Biochemist: The target is an anti-sigma factor antagonist from Chromatiaceae: MQLFWEMLDGDILKITLDGRLDVDGTNAVDVQLTTLAATKRTAILLDLHRVDFLASIGIRTLLICAKTAARRGGTLVLVRPRPMVRAVLDRSGVSSLIPVYADTETALRAIARAGGERRGAEQDTGDRKSSRRD

The starting design is an 84-residue minibinder: NNEIAKMSSPAKLAKAKEILARQDEALKDPGSIDFAASKEEALAAARALFDDPEFNEDNEDEYLNLITQSFVMFAVLTVMEEAQ

Co-folded model of the target and the binder:
């Protein structure tokens, strides 16, 4: 199990996991994952497209990281799980607590919409274009 | 409408345990189960615990154990519903 990370525009931290979230794989990245989740970010995108297995210890770690991000005022979302991992997220109920997106662009739009709803109500009124008279 | 979310933290933990015990007993007579309501109740308990501001690193085992047990119950209820 390897972990890579990069900053994206908009104070977004993208973390990519490569390998298996079983006992050995989860233990290999747990400290780094937890540390990154504790950084104060608008959002954390956890990219699962190179994760080929998700066990219960991995689920527990995902829940801890998502809670840690929420306590810091941000959000953690999962992107690009492969079909077997997505099935585990859905059948376990985890997807009811942690948002899951099929692709990174959809996740980025959802994050921008949530942040933009504080400011973007103003932008949306300019964009929606009801032809309102004064 | 999550009535559990309004409870104190000790009451949330106790309520999650009560729900799990009641649902486990109900599985002995699946024909009497309202599966949609029971599944919703399991997820509501998990959500209330997950969102509890008192849930932190010092008590995470207690919270996560109940959250994951609520998720296991949700999965069991789904399988039993499909068998009906």
């Amino acid at each position: 199990m390897q972990l890579f990370w990069e900053m994206l525009d908009g104070d977004i931290l993208k973390i990519t996991l490569d390998g298996r979230l079983d006992v050995d794989g989860t233990n290999a990245v747990d400290v780094q994952l937890t540390t990154l989740a504790a950084t104060k970010r608008t959002a954390i995108l956890l990219d699962l497209h190179r994760v080929d297995f998700l066990a219960s210890i991995g689920i527990r770690t995902l829940l801890i990281c998502a809670k840690t991000a929420a306590r810091r005022g941000g959000t953690l979302v999962l992107v690009r799980p492969r079909p077997m991992v997505r099935a585990v997220l859905d059948r376990s109920g985890v997807s009811s607590l942690i948002p899951v997106y099929a692709d990174t662009e959809t996740a980025l739009r959802a994050i921008a919409r949530a942040g933009g709803e504080r400011r973007g109500a103003e932008q949306d009124t300019g964009d929606r274009k009801s032809s309102r008279r004064d | 409408n999550n009535e559990i979310a309004k409870m104190s933290s000790p009451a949330k933990l106790a309520k999650a345990k009560e729900i799990l015990a009641r649902q486990d007993e109900a599985l002995k007579d699946p024909g009497s189960i309202d599966f949609a309501a029971s599944k919703e109740e399991a997820l509501a308990a998990a959500r209330a615990l997950f969102d509890d501001p008192e849930f932190n690193e010092d008590n995470e085992d207690e919270y996560l154990n109940l959250i994951t047990q609520s998720f296991v119950m949700f999965a069991v209820l789904t399988v039993m519903e499909e068998a009906q």

How does it sit?

Structural biologist: Its second and third helices and their connecting loop lie against a mostly helical patch. Binder Phe50, Leu64 and Phe71 cover a hydrophobic surface including target Leu63, Ile64 and Leu97, while polar groups meet target Arg60, Lys67 and Arg71. Every structure and binding outcome here is a computed prediction, not a measurement.

Biochemist: Binder Phe50, in helix 2, rests on target Leu63, Ala66, Lys67 and Leu97. Does Phe50Leu make the association less stable?

Structural biologist: Yes, it is predicted to be much less stable. No reliable pose emerges; leucine may be too small for this surface.

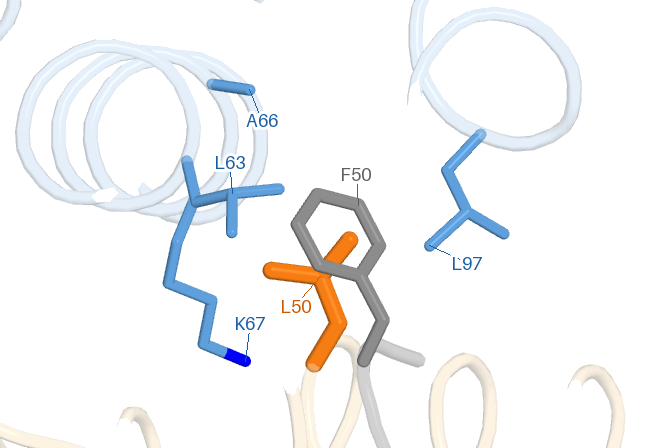
Phe50Leu, with the old side chain gray, the new one orange, and target Leu63, Ala66, Lys67 and Leu97 blue. Dashes in these pictures mark polar contacts in a single prediction; a bond that most other predictions lack is treated as absent in the text.

Biochemist: Binder Lys6, in a loop, has no lasting target contact. Is Lys6Ser harmful or helpful?

Structural biologist: Neither, in the prediction. Serine makes no lasting contact either, which probably explains it. Lys6 stays.

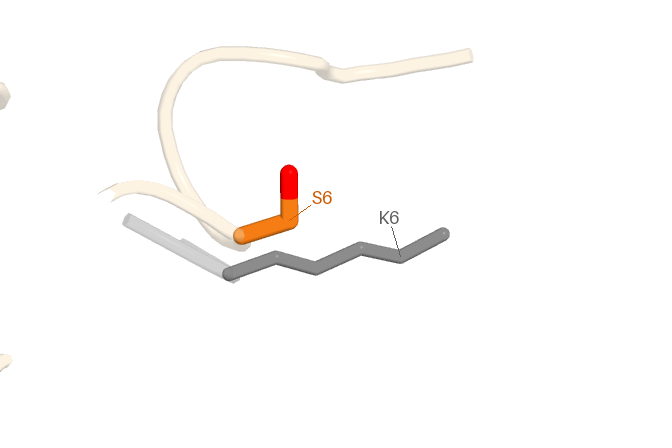
Lys6Ser, with no target residue near enough to draw.

Biochemist: Binder Leu64, in helix 3, touches target Arg60, Leu63 and Ile64. Does Leu64Trp improve on the working design?

Structural biologist: No, predicted binding declines. The placement becomes uncertain, perhaps because tryptophan is too bulky.

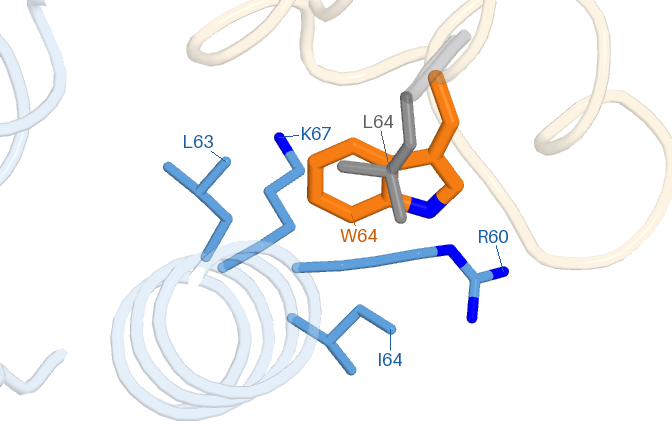
Leu64Trp beside target Arg60, Leu63, Ile64 and Lys67.

Biochemist: In the binder's connecting loop, the Asp52 backbone hydrogen-bonds to target Lys67. Does Asp52Pro favour binding or disfavour it?

Structural biologist: It strongly disfavours modelled binding and leaves no dependable pose. Proline restricts the backbone and may distort the loop.

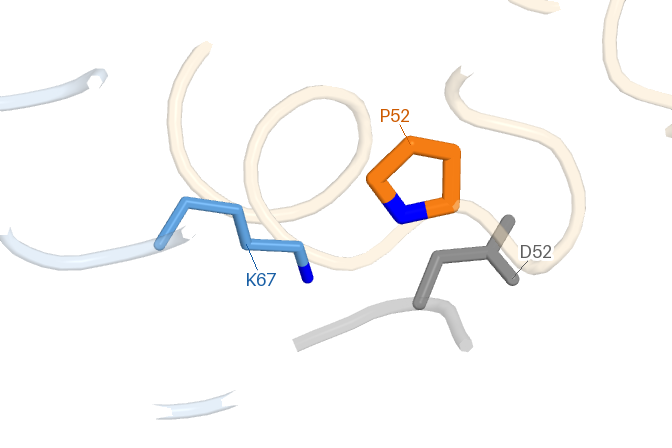
Asp52Pro beside target Lys67.

Biochemist: Binder Arg47, in helix 2, hydrogen-bonds to the backbone of target Ser96 and leans on Leu97. True or false: Arg47Met strengthens binding.

Structural biologist: False; predicted binding is essentially unchanged. Methionine only grazes target Leu97, and binder Leu64 leaves target Leu63, but binder Phe74 reaches target Ser92, possibly compensating. Arg47 stays.

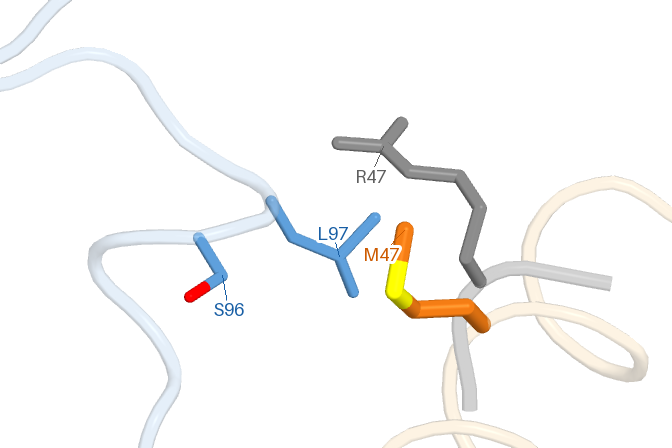
Arg47Met beside target Ser96 and Leu97.

Biochemist: Back to binder Phe50, against target Leu63, Ala66, Lys67 and Leu97. With Phe50Trp, is binding tightened or loosened?

Structural biologist: Seemingly neither, as modelled, so phenylalanine stays. Tryptophan keeps those contacts, suggesting either ring fits. Binder Glu60, Phe74 and Ala75 gain contacts, while Asp52 loses its hydrogen bond.

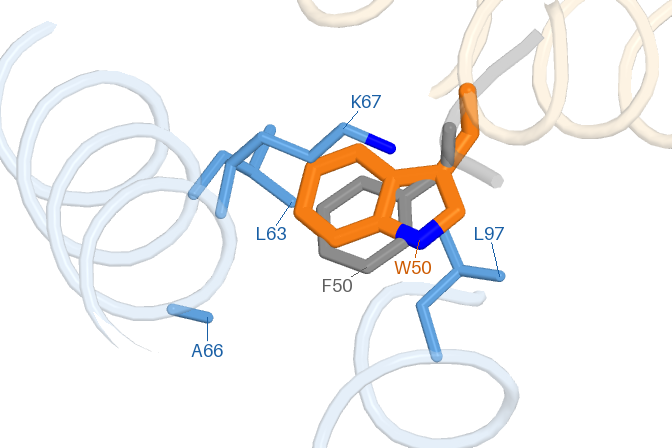
Phe50Trp beside target Leu63, Ala66, Lys67 and Leu97.

Biochemist: The backbone of binder loop residue Pro53 hydrogen-bonds to target Arg71. Does Pro53Ile destabilize the association?

Structural biologist: Yes, severely in the prediction, with no trustworthy pose. Proline's rigidity may hold the loop in shape.

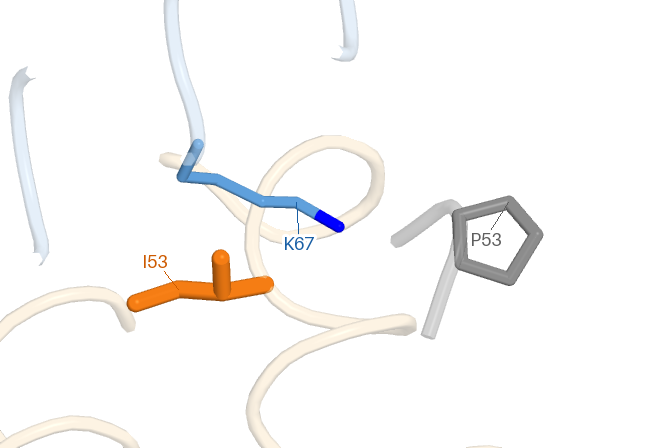
Pro53Ile laid onto the earlier design's pose, beside target Lys67.

Biochemist: In that loop, Phe55 lies against target Lys67, and its backbone bonds to Arg71. Is Phe55Ile harmful or helpful?

Structural biologist: Very harmful to predicted binding. The binder cannot be placed reliably; a branched side chain may substitute poorly for a flat ring along the lysine.

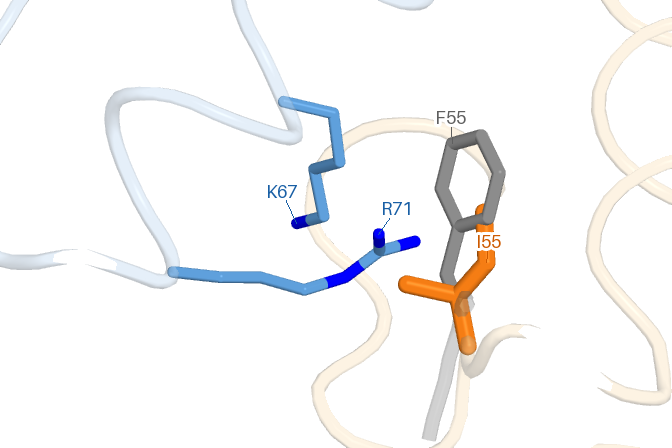
Phe55Ile beside target Lys67 and Arg71.

Biochemist: Does Leu64Tyr, replacing the binder leucine against target Arg60, Leu63 and Ile64, improve on the working design?

Structural biologist: No, computed binding declines sharply, and the pose is uncertain. As with tryptophan, a large ring seems not to fit.

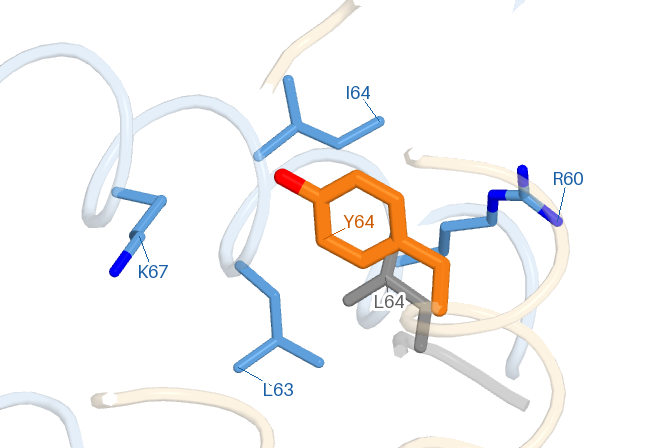
Leu64Tyr beside target Arg60, Leu63, Ile64 and Lys67.

Biochemist: Binder Asp51, in helix 2, just brushes target Lys67. Does Asp51Tyr favour binding or disfavour it?

Structural biologist: It disfavours predicted binding. Tyrosine skims target Lys67 and Leu97, and binder Leu64 loses target Leu63, but these small shifts offer no clear explanation.

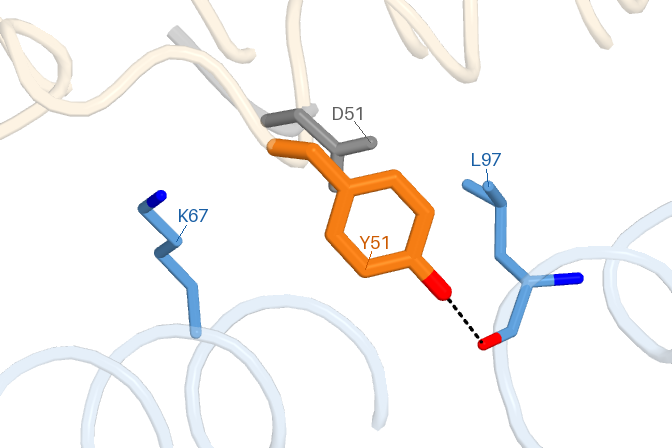
Asp51Tyr beside target Lys67 and Leu97.

Biochemist: In helix 3, binder Leu64 meets target Arg60, Leu63 and Ile64, while binder Phe74 grazes target Asp90 and Arg91. True or false: Leu64Ile with Phe74Leu strengthens binding.

Structural biologist: True, predicted binding improves, and both enter the working design. The isoleucine keeps the same partners, Leu74 has no persistent contact, and binder Phe71 loses target Val94. The contacts don't explain the gain, and this variant cannot separate the mutations.

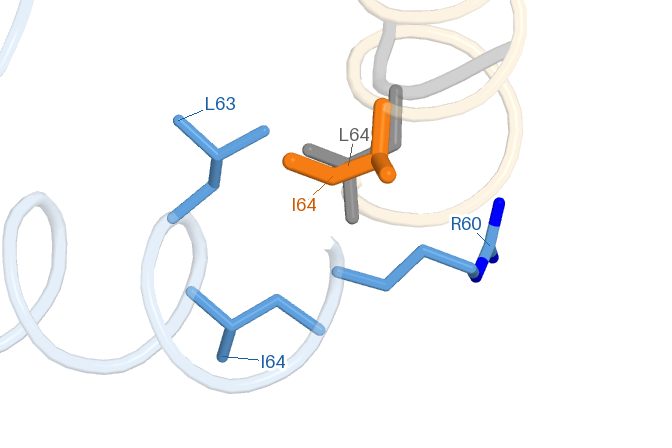
Binder mutation Leu64Ile beside target Arg60, Leu63 and Ile64.

Biochemist: Binder Phe50 still covers target Leu63, Ala66, Lys67 and Leu97. With Phe50Leu in this background, is binding tightened or loosened?

Structural biologist: Greatly loosened, by the look of the prediction. Again no convincing pose appears, suggesting this position needs a broad ring.

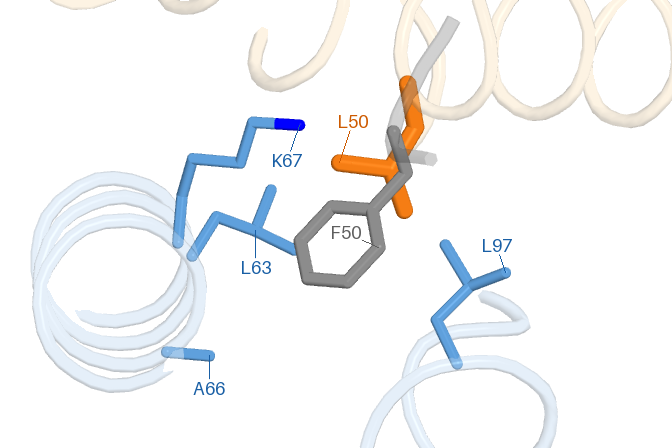
Phe50Leu beside target Leu63, Ala66, Lys67 and Leu97.

Biochemist: Binder Phe71, in helix 3, sits on target Ser92, Gly93, Ser96 and Leu97. Does Phe71Leu make the association less stable?

Structural biologist: No, it is predicted to be far more stable, and the mutation is kept. Leucine touches target Leu63, Ser92, Val94 and Leu97, so it may settle better into the hydrophobic patch. Binder Leu43 and Arg47 now pack against target Ser96, and binder Glu60 forms a salt bridge with target Arg71, although some contacts with target Lys67 disappear.

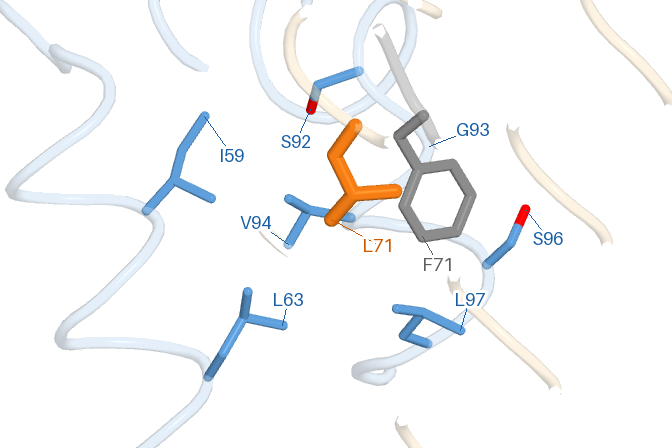
Phe71Leu among target Ile59, Leu63, Ser92, Gly93, Val94, Ser96 and Leu97.

Biochemist: Besides that salt bridge, binder Glu60, in helix 3, touches target Ile64. Is Glu60Ile harmful or helpful?

Structural biologist: Very harmful, as computed. Isoleucine still touches target Ile64 but cannot pair with Arg71, and binder Arg47 and Ala75 also lose contacts. The negative charge probably matters.

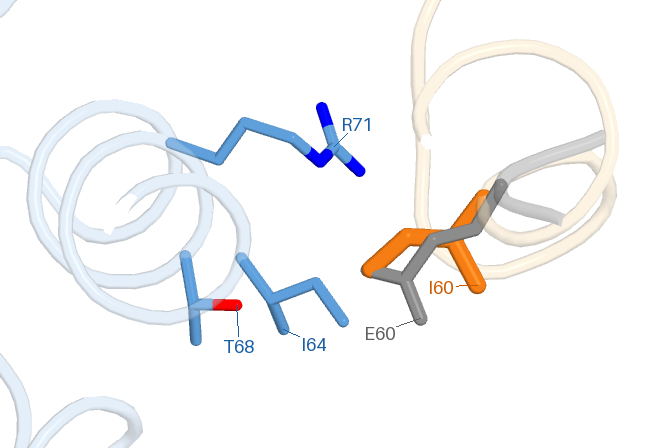
Glu60Ile beside target Ile64, Thr68 and Arg71.

Biochemist: Binder Ile64 nestles against target Arg60, Leu63 and Ile64. Does the Ile64Glu variant bind better than the working design?

Structural biologist: No, predicted binding falls steeply, with no credible pose. Burying a charge against hydrophobic residues is probably costly, even near an arginine.

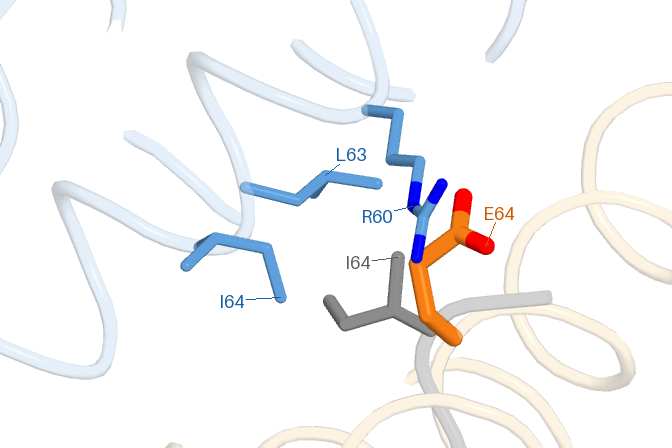
Binder mutation Ile64Glu beside target Arg60, Leu63 and Ile64.

Biochemist: Binder Phe50 now rests on target Leu63 and Leu97, with a backbone hydrogen bond to Lys67. Does Phe50Trp favour binding here or disfavour it?

Structural biologist: It favours modelled binding and joins the working design. Tryptophan retains those contacts and adds packing against target Ala66 and Lys67. The starting phenylalanine already covers both, which may be why the same mutation is neutral there.

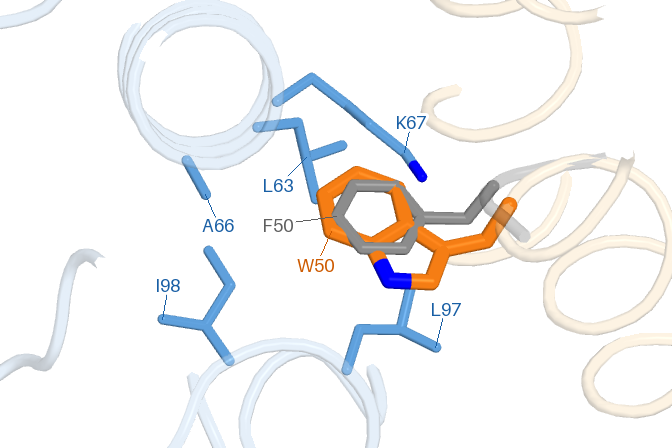
Phe50Trp beside target Leu63, Ala66, Lys67, Leu97 and Ile98.

Biochemist: Binder Phe55 leans on target Lys67, and binder Asn65, in helix 3, hydrogen-bonds to target Arg60. True or false: Phe55Asn with Asn65Asp strengthens binding.

Structural biologist: False; predicted binding weakens. Asn55 hydrogen-bonds to target Arg71, and Asp65 forms a salt bridge with target Arg60. These may not repay the lost ring packing, though neither mutation can be blamed alone.

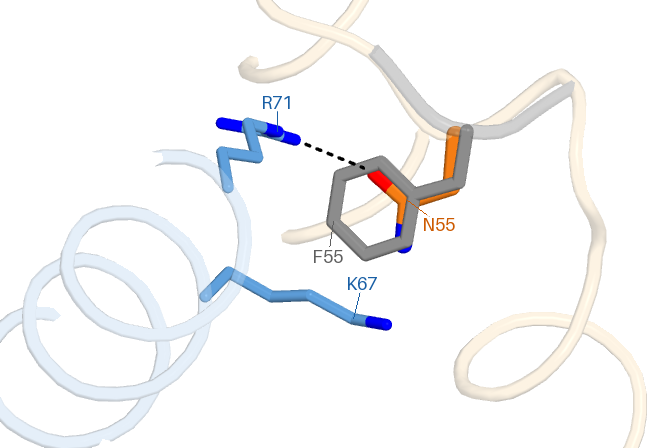
Phe55Asn beside target Lys67 and Arg71.

Biochemist: Binder Leu74 now touches target Ser92. With Leu74Phe, is binding tightened or loosened?

Structural biologist: Much loosened, in the prediction. Phenylalanine reaches target Arg91, Ser92 and Gly93, and binder Leu71 gains target Gly93, but binder Ala75 stops packing against target Arg91. The ring may push the helix out of position despite touching more of the target.

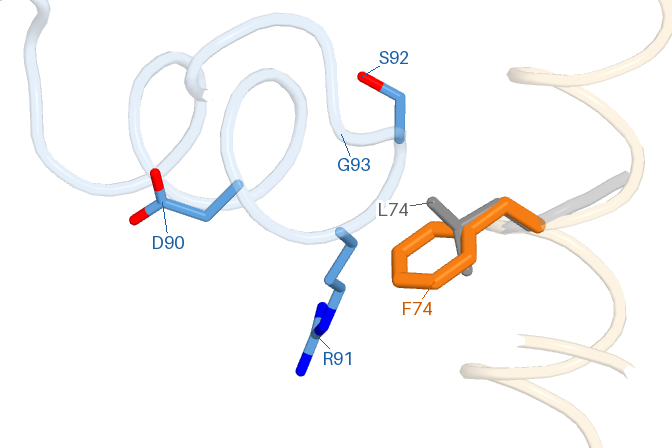
Leu74Phe beside target Asp90, Arg91, Ser92 and Gly93.

Biochemist: Which design ranks best overall?

Structural biologist: The one carrying Phe50Trp, Leu64Ile, Phe71Leu and Phe74Leu: NNEIAKMSSPAKLAKAKEILARQDEALKDPGSIDFAASKEEALAAARALWDDPEFNEDNEDEYINLITQSLVMLAVLTVMEEAQ

It is predicted to bind far better than the start, and its interface is modelled with confidence.

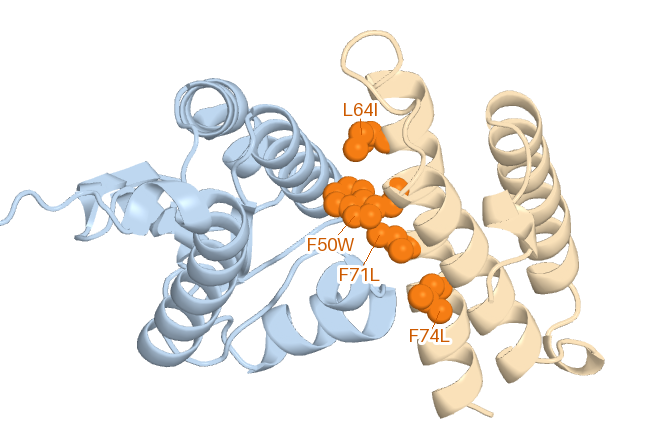
The final complex, with the target pale blue, the binder pale orange and the side chains that differ from the start as orange spheres.

Biochemist: What does this target want from a binder?

Structural biologist: The predictions favour an aromatic ring at binder position 50, preferably tryptophan in the final setting, and aliphatic side chains along helix 3: isoleucine or leucine at 64, and leucine at 71 and 74. Together these cover the target surface around Leu63, Ser92 and Leu97.

Around that core, they favour binder Glu60 paired with target Arg71. The final model also pairs binder Asp61 and Glu82 with target Arg60 and Arg91, respectively, though no variant tests those acids. The binder's Asp51, Asp52, Pro53 and Phe55 are best retained. The predictions argue against leucine at 50, large rings or a negative charge at 64, phenylalanine at 71 or 74, and trading the acid at 60 for isoleucine.